# Mutating a minibinder against a flavin reductase

The target was a flavin reductase from Ligilactobacillus.

Target sequence: MKIIEIVGTNSAGSYNRKLLKYMQQRYSSKDCELSVYEIDALPLFSVSLLQGELPESVKDLYEKVMDADAVVISTPEYDHAITAALKSALEWLSCKKELLFHKPVMIVGTSLGNQGTSRAQDSLRQILNSPGLCADVLAGHEFLLGHCKQQFNDDGTLNDEGTASFLDECFTAFLRSIQLHQLQQKEHVA

Starting binder sequence: MSEKKSVTQIIYSDGTIKAESKKGAEKYIEYAKKNGLDFSVSVSKDTGIITIKLPKIKFTAEEVAKMLKSAFGASVKEVEKLLDSFFVAKFEL

Modelled complex:
């Protein structure tokens, strides 16, 4: 099983990348690979770029998302919303509906402030629900990590066992969603 | 202070155990030693996650429950296997 983890910012120092790298180490096994995917190489979405051969970075994004069984997206909160970089990446993905159509998605986020990117995550759910994306976003288990500079020890661990346990609960709910999705696909193939 | 909360612990079916603290990792190492199991330990420099590998053991739900009871002294209420890769155990501390 393959899970692609999309870093929802092009900022090099983002804790939203640190969170996805943490999840990669925590949840990867021989039979379940989590891969961190950077969006900084993608050109800003433009309809004019659809008229020729797609940029190589867009082709790579398409290949990696198509090959993944599920998606994790991390996002900071810029002006109550997702980043411009993440929005542009989603516009590219919406041009090929089969990439995210009913694909399981888990959203996570971490912020300097108290809110844990809650407004950005609500915006992202609305975008992913659009007909061009139509993703199966995990409901009911929301990972919102506030005060991000205070959440990680110097060695990279989460400093609160309750936080790590709640992430496990969210990821467990995501695993159930992926399993259900795969069972439904097998029934339709028969 | 009442900390009667349900704890969810994920254990890998391939014999991989991941711990976030030295204290937690020591509980799993002690279990391995008591049962005569070979093991290896590695630490991620970037995340501090401690990986304990038991390459000669194939975990079952019963073995996961036994290990968690031995390591943490907790009664495991349920163990669920997901995607052939994960055992998810719920218990109270």
């Amino acid at each position: 099983m393959k899970i692609i983890e999309i870093v929802g910012t092009n900022s090099a120092g983002s804790y939203n990348r640190k969170l996805l790298k943490y999840m990669q180490q925590r949840y990867s096994s021989k039979d379940c690979e989590l891969s961190v995917y950077e969006i900084d190489a993608l050109p800003l979405f433009s309809v004019s770029l659809l008229q020729g051969e797609l940029p190589e970075s867009v082709k790579d994004l398409y290949e990696k998302v198509m090959d993944a069984d599920a998606v994790v997206i991390s996002t900071p909160e810029y002006d109550h919303a997702i980043t411009a970089a993440l929005k542009s990446a989603l516009e590219w993905l919406s041009c090929k509906k089969e990439l995210l159509f009913h694909k399981p998605v888990m959203i996570v986020g971490t912020s300097l402030g108290n809110q844990g990117t809650s407004r950005a995550q609500d915006s992202l759910r609305q975008i992913l629900n659009s007909p061009g994306l139509c993703a199966d976003v995990l409901a009911g288990h929301e990972f919102l990590l506030g005060h991000c500079k205070q959440q990680f020890n110097d060695d990279g661990t989460l400093n609160d066992e309750g936080t790590a346990s709640f992430l496990d609960e969210c990821f467990t709910a995501f695993l159930r969603s992926i399993q259900l999705h795969q069972l439904q696909q097998k029934e339709h193939v028969a | 202070m009442s900390e009667k909360k349900s704890v969810t612990q994920i254990i890998y079916s391939d014999g991989t155990i991941k711990a976030e603290s030295k204290k937690g990792a020591e509980k799993y190492i002690e279990y391995a030693k008591k049962n005569g199991l070979d093991f290896s330990v590695s630490v991620s420099k970037d995340t501090g996650i401690i990986t304990i590998k038991l390459p000669k053991i194939k975990f079952t739900a019963e073995e996961v429950a036994k290990m968690l009871k031995s390591a943490f002294g907790a009664s495991v209420k349920e163990v669920e296997k997901l995607l052939d890769s994960f055992f998810v155990a719920k218990f109270e501390l």

All structures and changes in binding described here were predicted by computer, and none was measured in the lab.

1. The first variant carried E20F. From a binder loop, E20 formed a salt bridge with target R26, hydrogen-bonded to Y22 and the L158 backbone, and lay against Y22, T157 and L158. The variant ranked far worse than the starting design, and no reliable complex emerged. Phenylalanine can neither pair with a charge nor make these hydrogen bonds, which probably mattered in this polar setting.

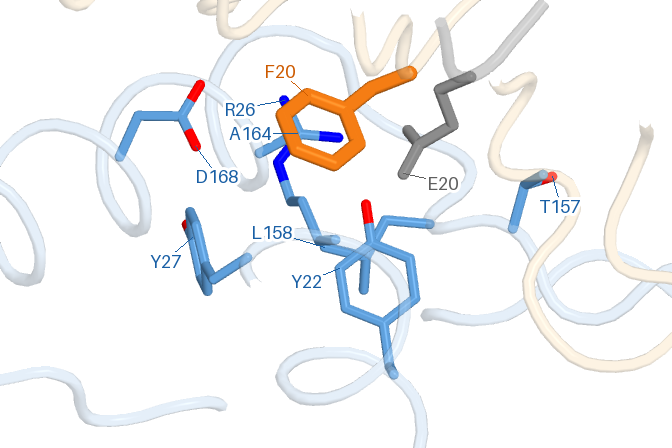
E20F overlaid on the earlier pose, with the old side chain gray, the new one orange, and target residues including Y22, R26, T157 and L158 blue. Each close-up shows one of several predicted models, with close polar atoms joined by dashes; the discussion ignores those that don't recur across predictions.

2. E80M changed a glutamate in the binder's fifth strand that formed a salt bridge with target R176. The predicted effect was strongly negative, leaving the binder's placement uncertain. Methionine has a similar reach but no charge, so the lost ion pair was the likely cause.

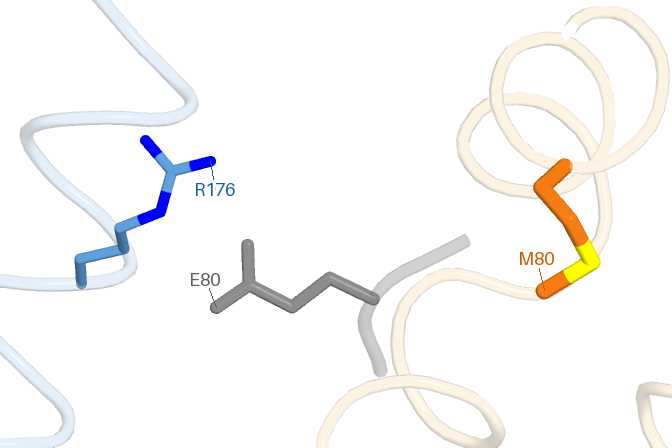
E80M overlaid on the earlier pose, beside target R176.

3. V88P altered the binder's sixth strand, where valine rested against target T172. The calculation heavily disfavored it and found no dependable docking. Valine's branched side chain suits a strand, whereas proline restricts the backbone and lacks an amide hydrogen, so the strand itself may have been disturbed.

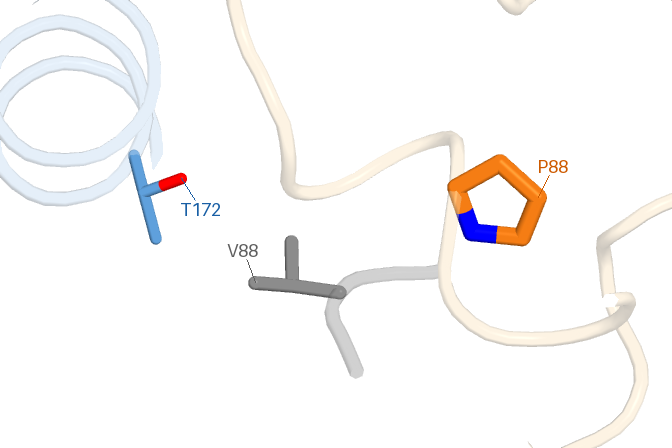
V88P overlaid on the earlier pose, beside target T172.

4. T47K replaced a binder loop residue that touched target Y22 and Q25 and shared a backbone hydrogen bond with T157. This variant ranked worse. The lysine only grazed target D155. Binder E80 gained contact with target R176, but binder S44, G48 and F86 lost their links to target Q25, D155 and F171, respectively. A long side chain probably fitted poorly where the compact threonine had sat.

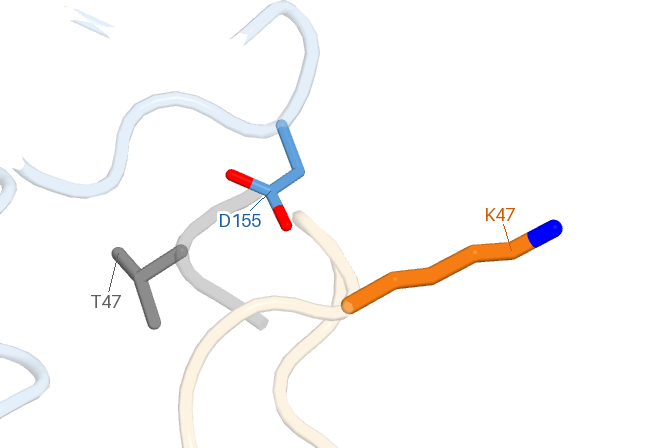
T47K near target D155, with the old binder overlaid on the new pose.

5. In D14N, the binder lost a loop aspartate that hydrogen-bonded to the backbone of target K30. The mutation was expected to hurt badly, and the model could not place the binder with confidence. Asparagine is nearly the same size and can still form hydrogen bonds, so the charge may have mattered, though that contact hardly explained so large an effect.

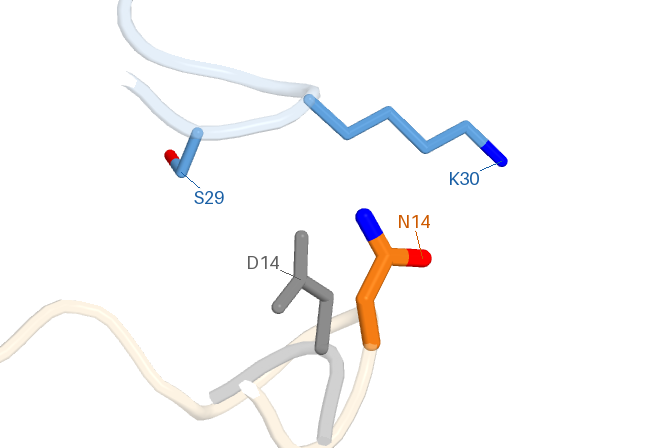
D14N overlaid on the earlier pose, near target S29 and K30.

6. F86L exchanged an aromatic ring in the binder's sixth strand for a smaller hydrophobic group. The ring had nestled against target C32, F171 and L175. The variant ranked much worse, with no trustworthy binding arrangement. Leucine was probably too small to span this nonpolar patch.

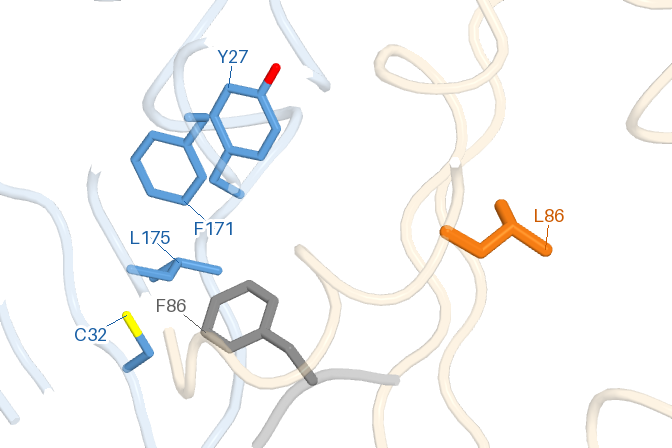
F86L overlaid on the earlier pose, among target Y27, C32, F171 and L175.

7. S6A removed a hydroxyl group from the binder's first strand, at a position without consistent target contact. Its predicted effect was sharply negative, and the complex became uncertain. The interface contacts offered no explanation.

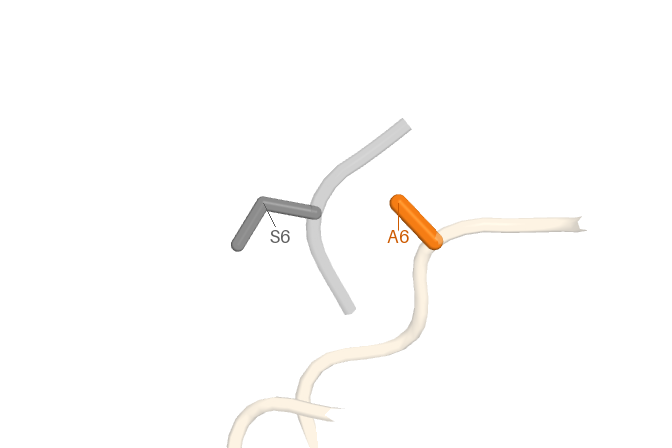
S6A, with no target residue near enough to be drawn.

8. V88R returned to the binder valine beside target T172, this time introducing a long, positive side chain. It was strongly disfavored by the calculation, which gave no convincing complex. Arginine may have been too bulky, or repelled by target R176, already close to binder K90. Together with the proline result, this suggested a preference for a compact residue suited to a strand.

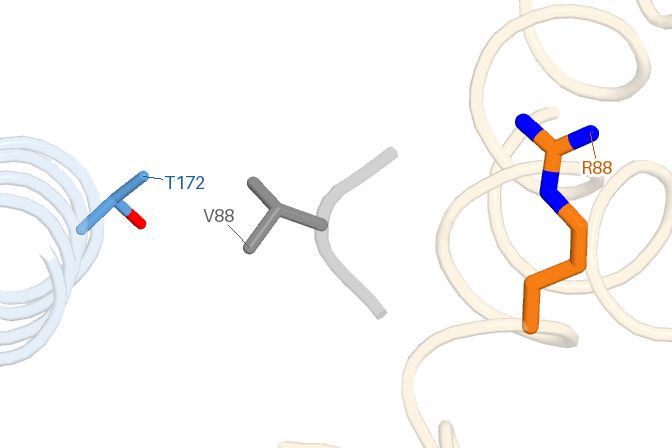
V88R overlaid on the earlier pose, beside target T172.

9. T47Y put an aromatic ring in place of the binder threonine that met target Y22, Q25 and T157. The variant ranked far worse and had no well-defined docking. As with lysine, a larger side chain seemed hard to accommodate in this loop.

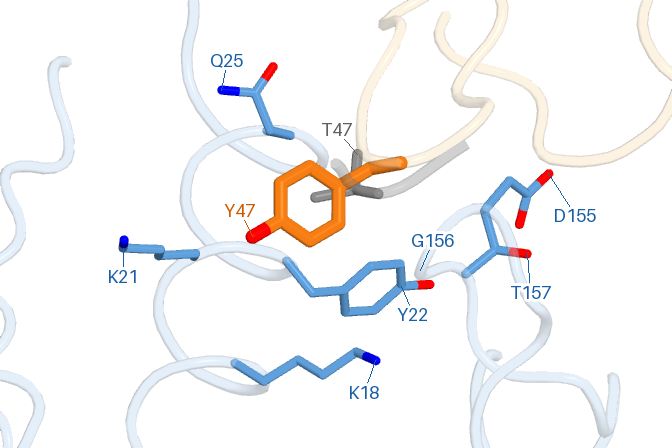
T47Y among target residues including K21, Y22, Q25 and T157.

10. L83F enlarged a binder loop residue that lay against target M1, L175, I178 and Q179 and hydrogen-bonded to Q179 through its backbone. The calculation strongly favored this variant, which became the best design so far. Phenylalanine kept the same neighbors, though not the hydrogen bond, and probably covered this largely hydrophobic surface more fully.

The interface also shifted elsewhere. Binder T8 gained a backbone hydrogen bond to target S165 and contacts with D168 and E169, while binder Y12 lost its interactions with target Y27, and binder K18 its bond to target S28. Some of the benefit may have come from this resettling.

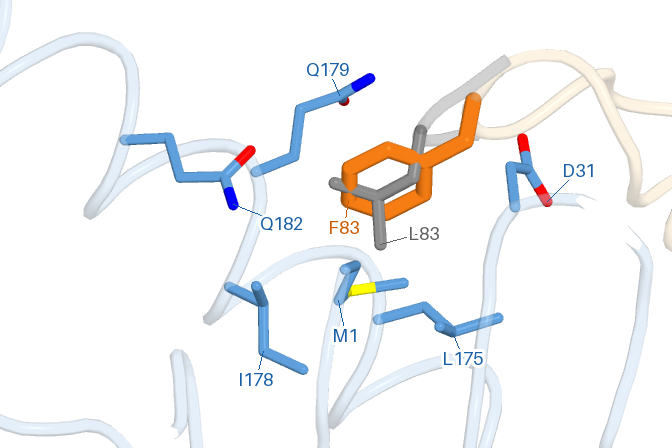
L83F among target residues including M1, L175, I178 and Q179.

11. F86L was tried again, now alongside binder F83, with the original ring still touching target C32, F171 and L175. It ranked far worse than the best design so far. Of those partners, leucine reached only L175. Binder I10 and D84 lost backbone hydrogen bonds to target D168 and D31, respectively, and gains at binder I10, Y12 and K18 did not compensate. The shortened reach supported the idea that this patch needed the larger ring.

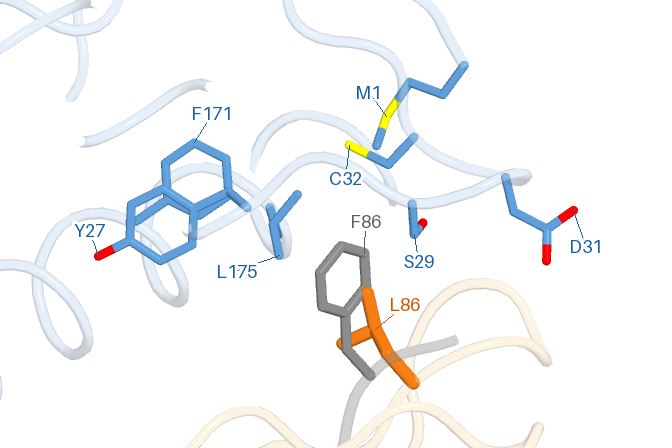
F86L among target residues including C32, F171 and L175.

12. K18R kept a positive charge in the binder's second strand. The lysine hydrogen-bonded to the target Q25 backbone, lay along R26 and bonded to R26 through its own backbone. The predicted effect was positive, and the mutation was carried forward. Arginine retained these interactions and added hydrogen bonds to the backbones of target R26 and S28, while binder Y12 regained contact with target Y27. Its guanidinium group can bridge neighboring carbonyls, a possible but unproven reason for the gain.

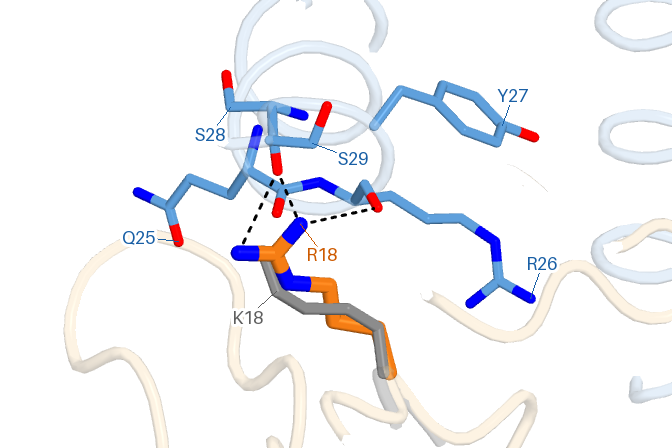
K18R beside the target stretch from Q25 to S29.

13. I49V trimmed a methyl group from a residue in the binder's fourth strand that rested on target Y22, Q25 and R26. The variant ranked better and became the best design so far. Valine kept the same partners, while contact with target T157 passed from the backbone of binder T47 to binder I50. The smaller side chain may have let the strand settle more comfortably against the target helix.

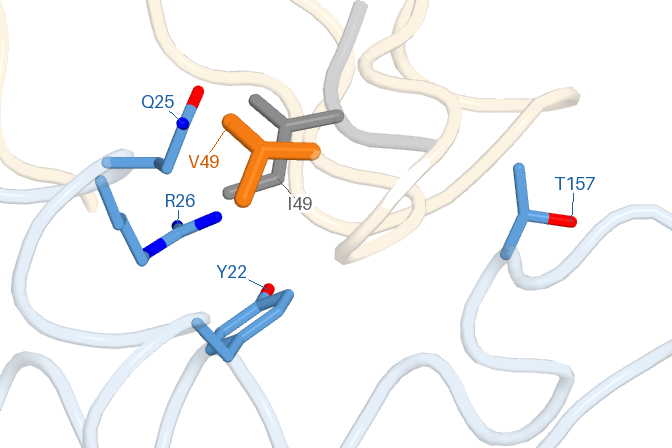
I49V near target Y22, Q25, R26 and T157.

14. D84I replaced a binder loop aspartate whose backbone hydrogen-bonded to target D31, and whose negative charge sat close to that of D31. The mutation was expected to hurt greatly, and no credible complex was obtained. Removing a like-charge pair was therefore not enough. Isoleucine, being branched and nonpolar, may have resisted the loop shape that aspartate allowed.

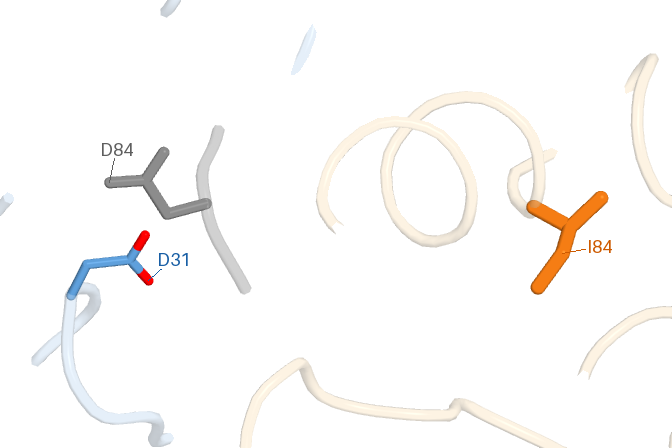
D84I overlaid on the earlier pose, beside target D31.

15. E20H revisited binder position 20, where glutamate by now merely touched target E161. The predicted effect was about neutral, and the mutation was not kept. Histidine hydrogen-bonded to target R26 and D168 and contacted E161, A164 and S165, while binder S85 lost a backbone bond to target D31. Histidine's polarity may explain why it was tolerated when phenylalanine was not, but glutamate had also already given up its original role.

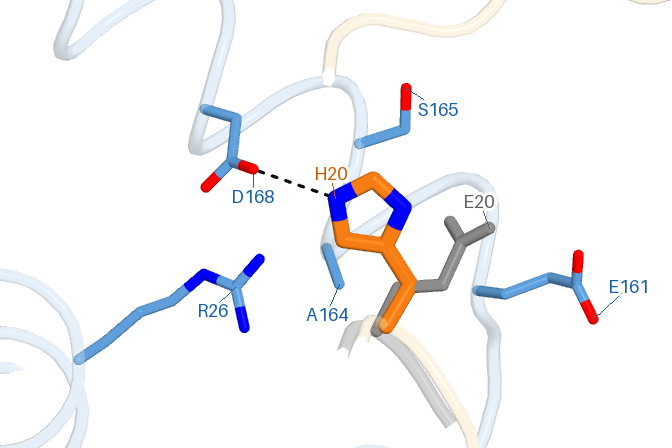
E20H among target R26, E161, A164, S165 and D168.

16. R18K restored the binder's original lysine, replacing the arginine that bonded to the backbones of target Q25, R26 and S28. The variant ranked about the same, and arginine stayed. Lysine kept the Q25 bond, along with its own backbone bond and contact to R26. Arginine's earlier advantage was thus uncertain, or depended on the rest of the binder, which now carried V49.

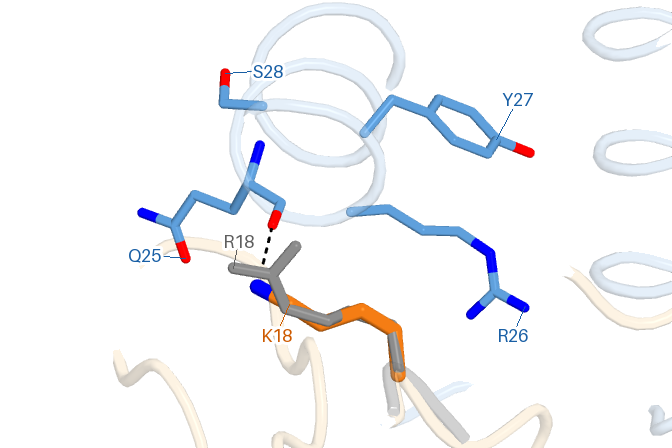
R18K beside target Q25, R26, Y27 and S28.

17. R18T put a short, uncharged residue in place of the same binder arginine, with its bonds to target Q25, R26 and S28. The calculation neither favored nor disfavored it, so R18 was retained. Threonine kept only the backbone hydrogen bond and contact with target R26. These were common to lysine, arginine and threonine, and probably mattered more than the tip of the side chain.

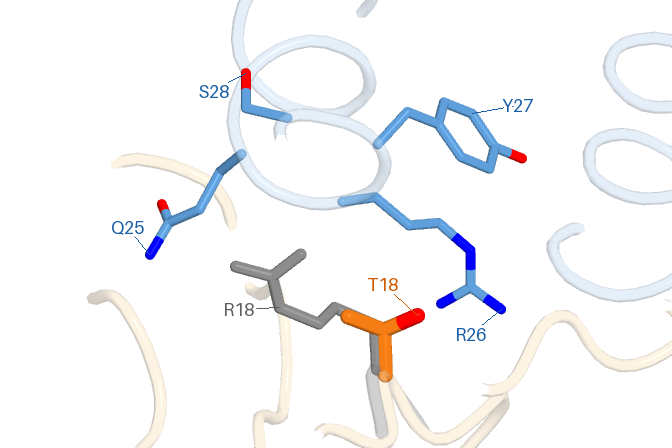
R18T beside target Q25, R26, Y27 and S28.

18. I10S made a residue in the binder's first strand small and polar. Isoleucine had lain against target Y27 and D168, with a backbone hydrogen bond to D168. The predicted effect was large and negative. Serine only brushed target R26, and binder T8, S21 and F86 lost interactions with target E169, E161 and F171, respectively. The isoleucine's nonpolar bulk had probably helped seat the surrounding interface.

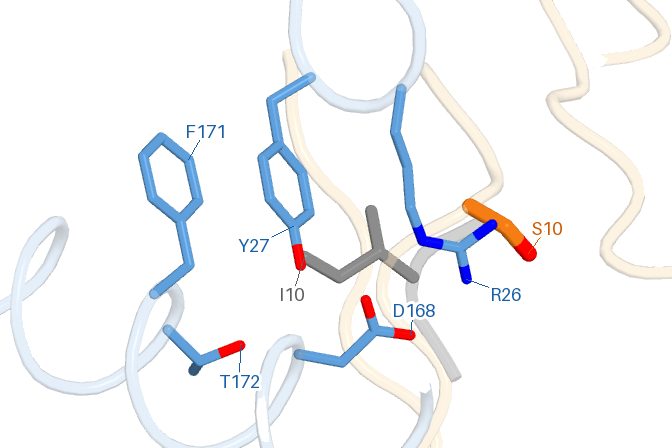
I10S among target residues including R26, Y27 and D168.

The best design overall combined L83F, K18R and I49V. It ranked far better than the start, and its interface was predicted with confidence.

Final binder sequence: MSEKKSVTQIIYSDGTIRAESKKGAEKYIEYAKKNGLDFSVSVSKDTGVITIKLPKIKFTAEEVAKMLKSAFGASVKEVEKLFDSFFVAKFEL

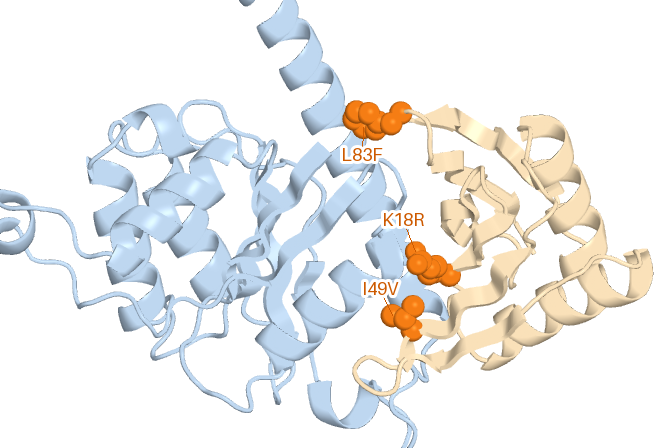
The whole final complex, with the target pale blue, the binder pale orange and the mutated side chains as orange spheres.

For this target, the predictions favored substantial hydrophobic side chains at the heart of the interface: binder F83 against target M1, L175, I178 and Q179, binder F86 against target C32, F171 and L175, and binder I10 against target Y27 and D168. They favored compact residues elsewhere, with binder T47 and V49 beside target Y22 and Q25, and binder V88 beside target T172.

Among the binder's polar positions, the predictions favored keeping E80 for its salt bridge with target R176, along with D84 and, on evidence from the starting design, D14 and S6. Position 18 accepted arginine, lysine or threonine, and position 20 accepted glutamate or histidine in the later design. They argued against shrinking binder positions 10 and 86, enlarging 47, placing proline or arginine at 88, or using nonpolar replacements at 20, 80 and 84.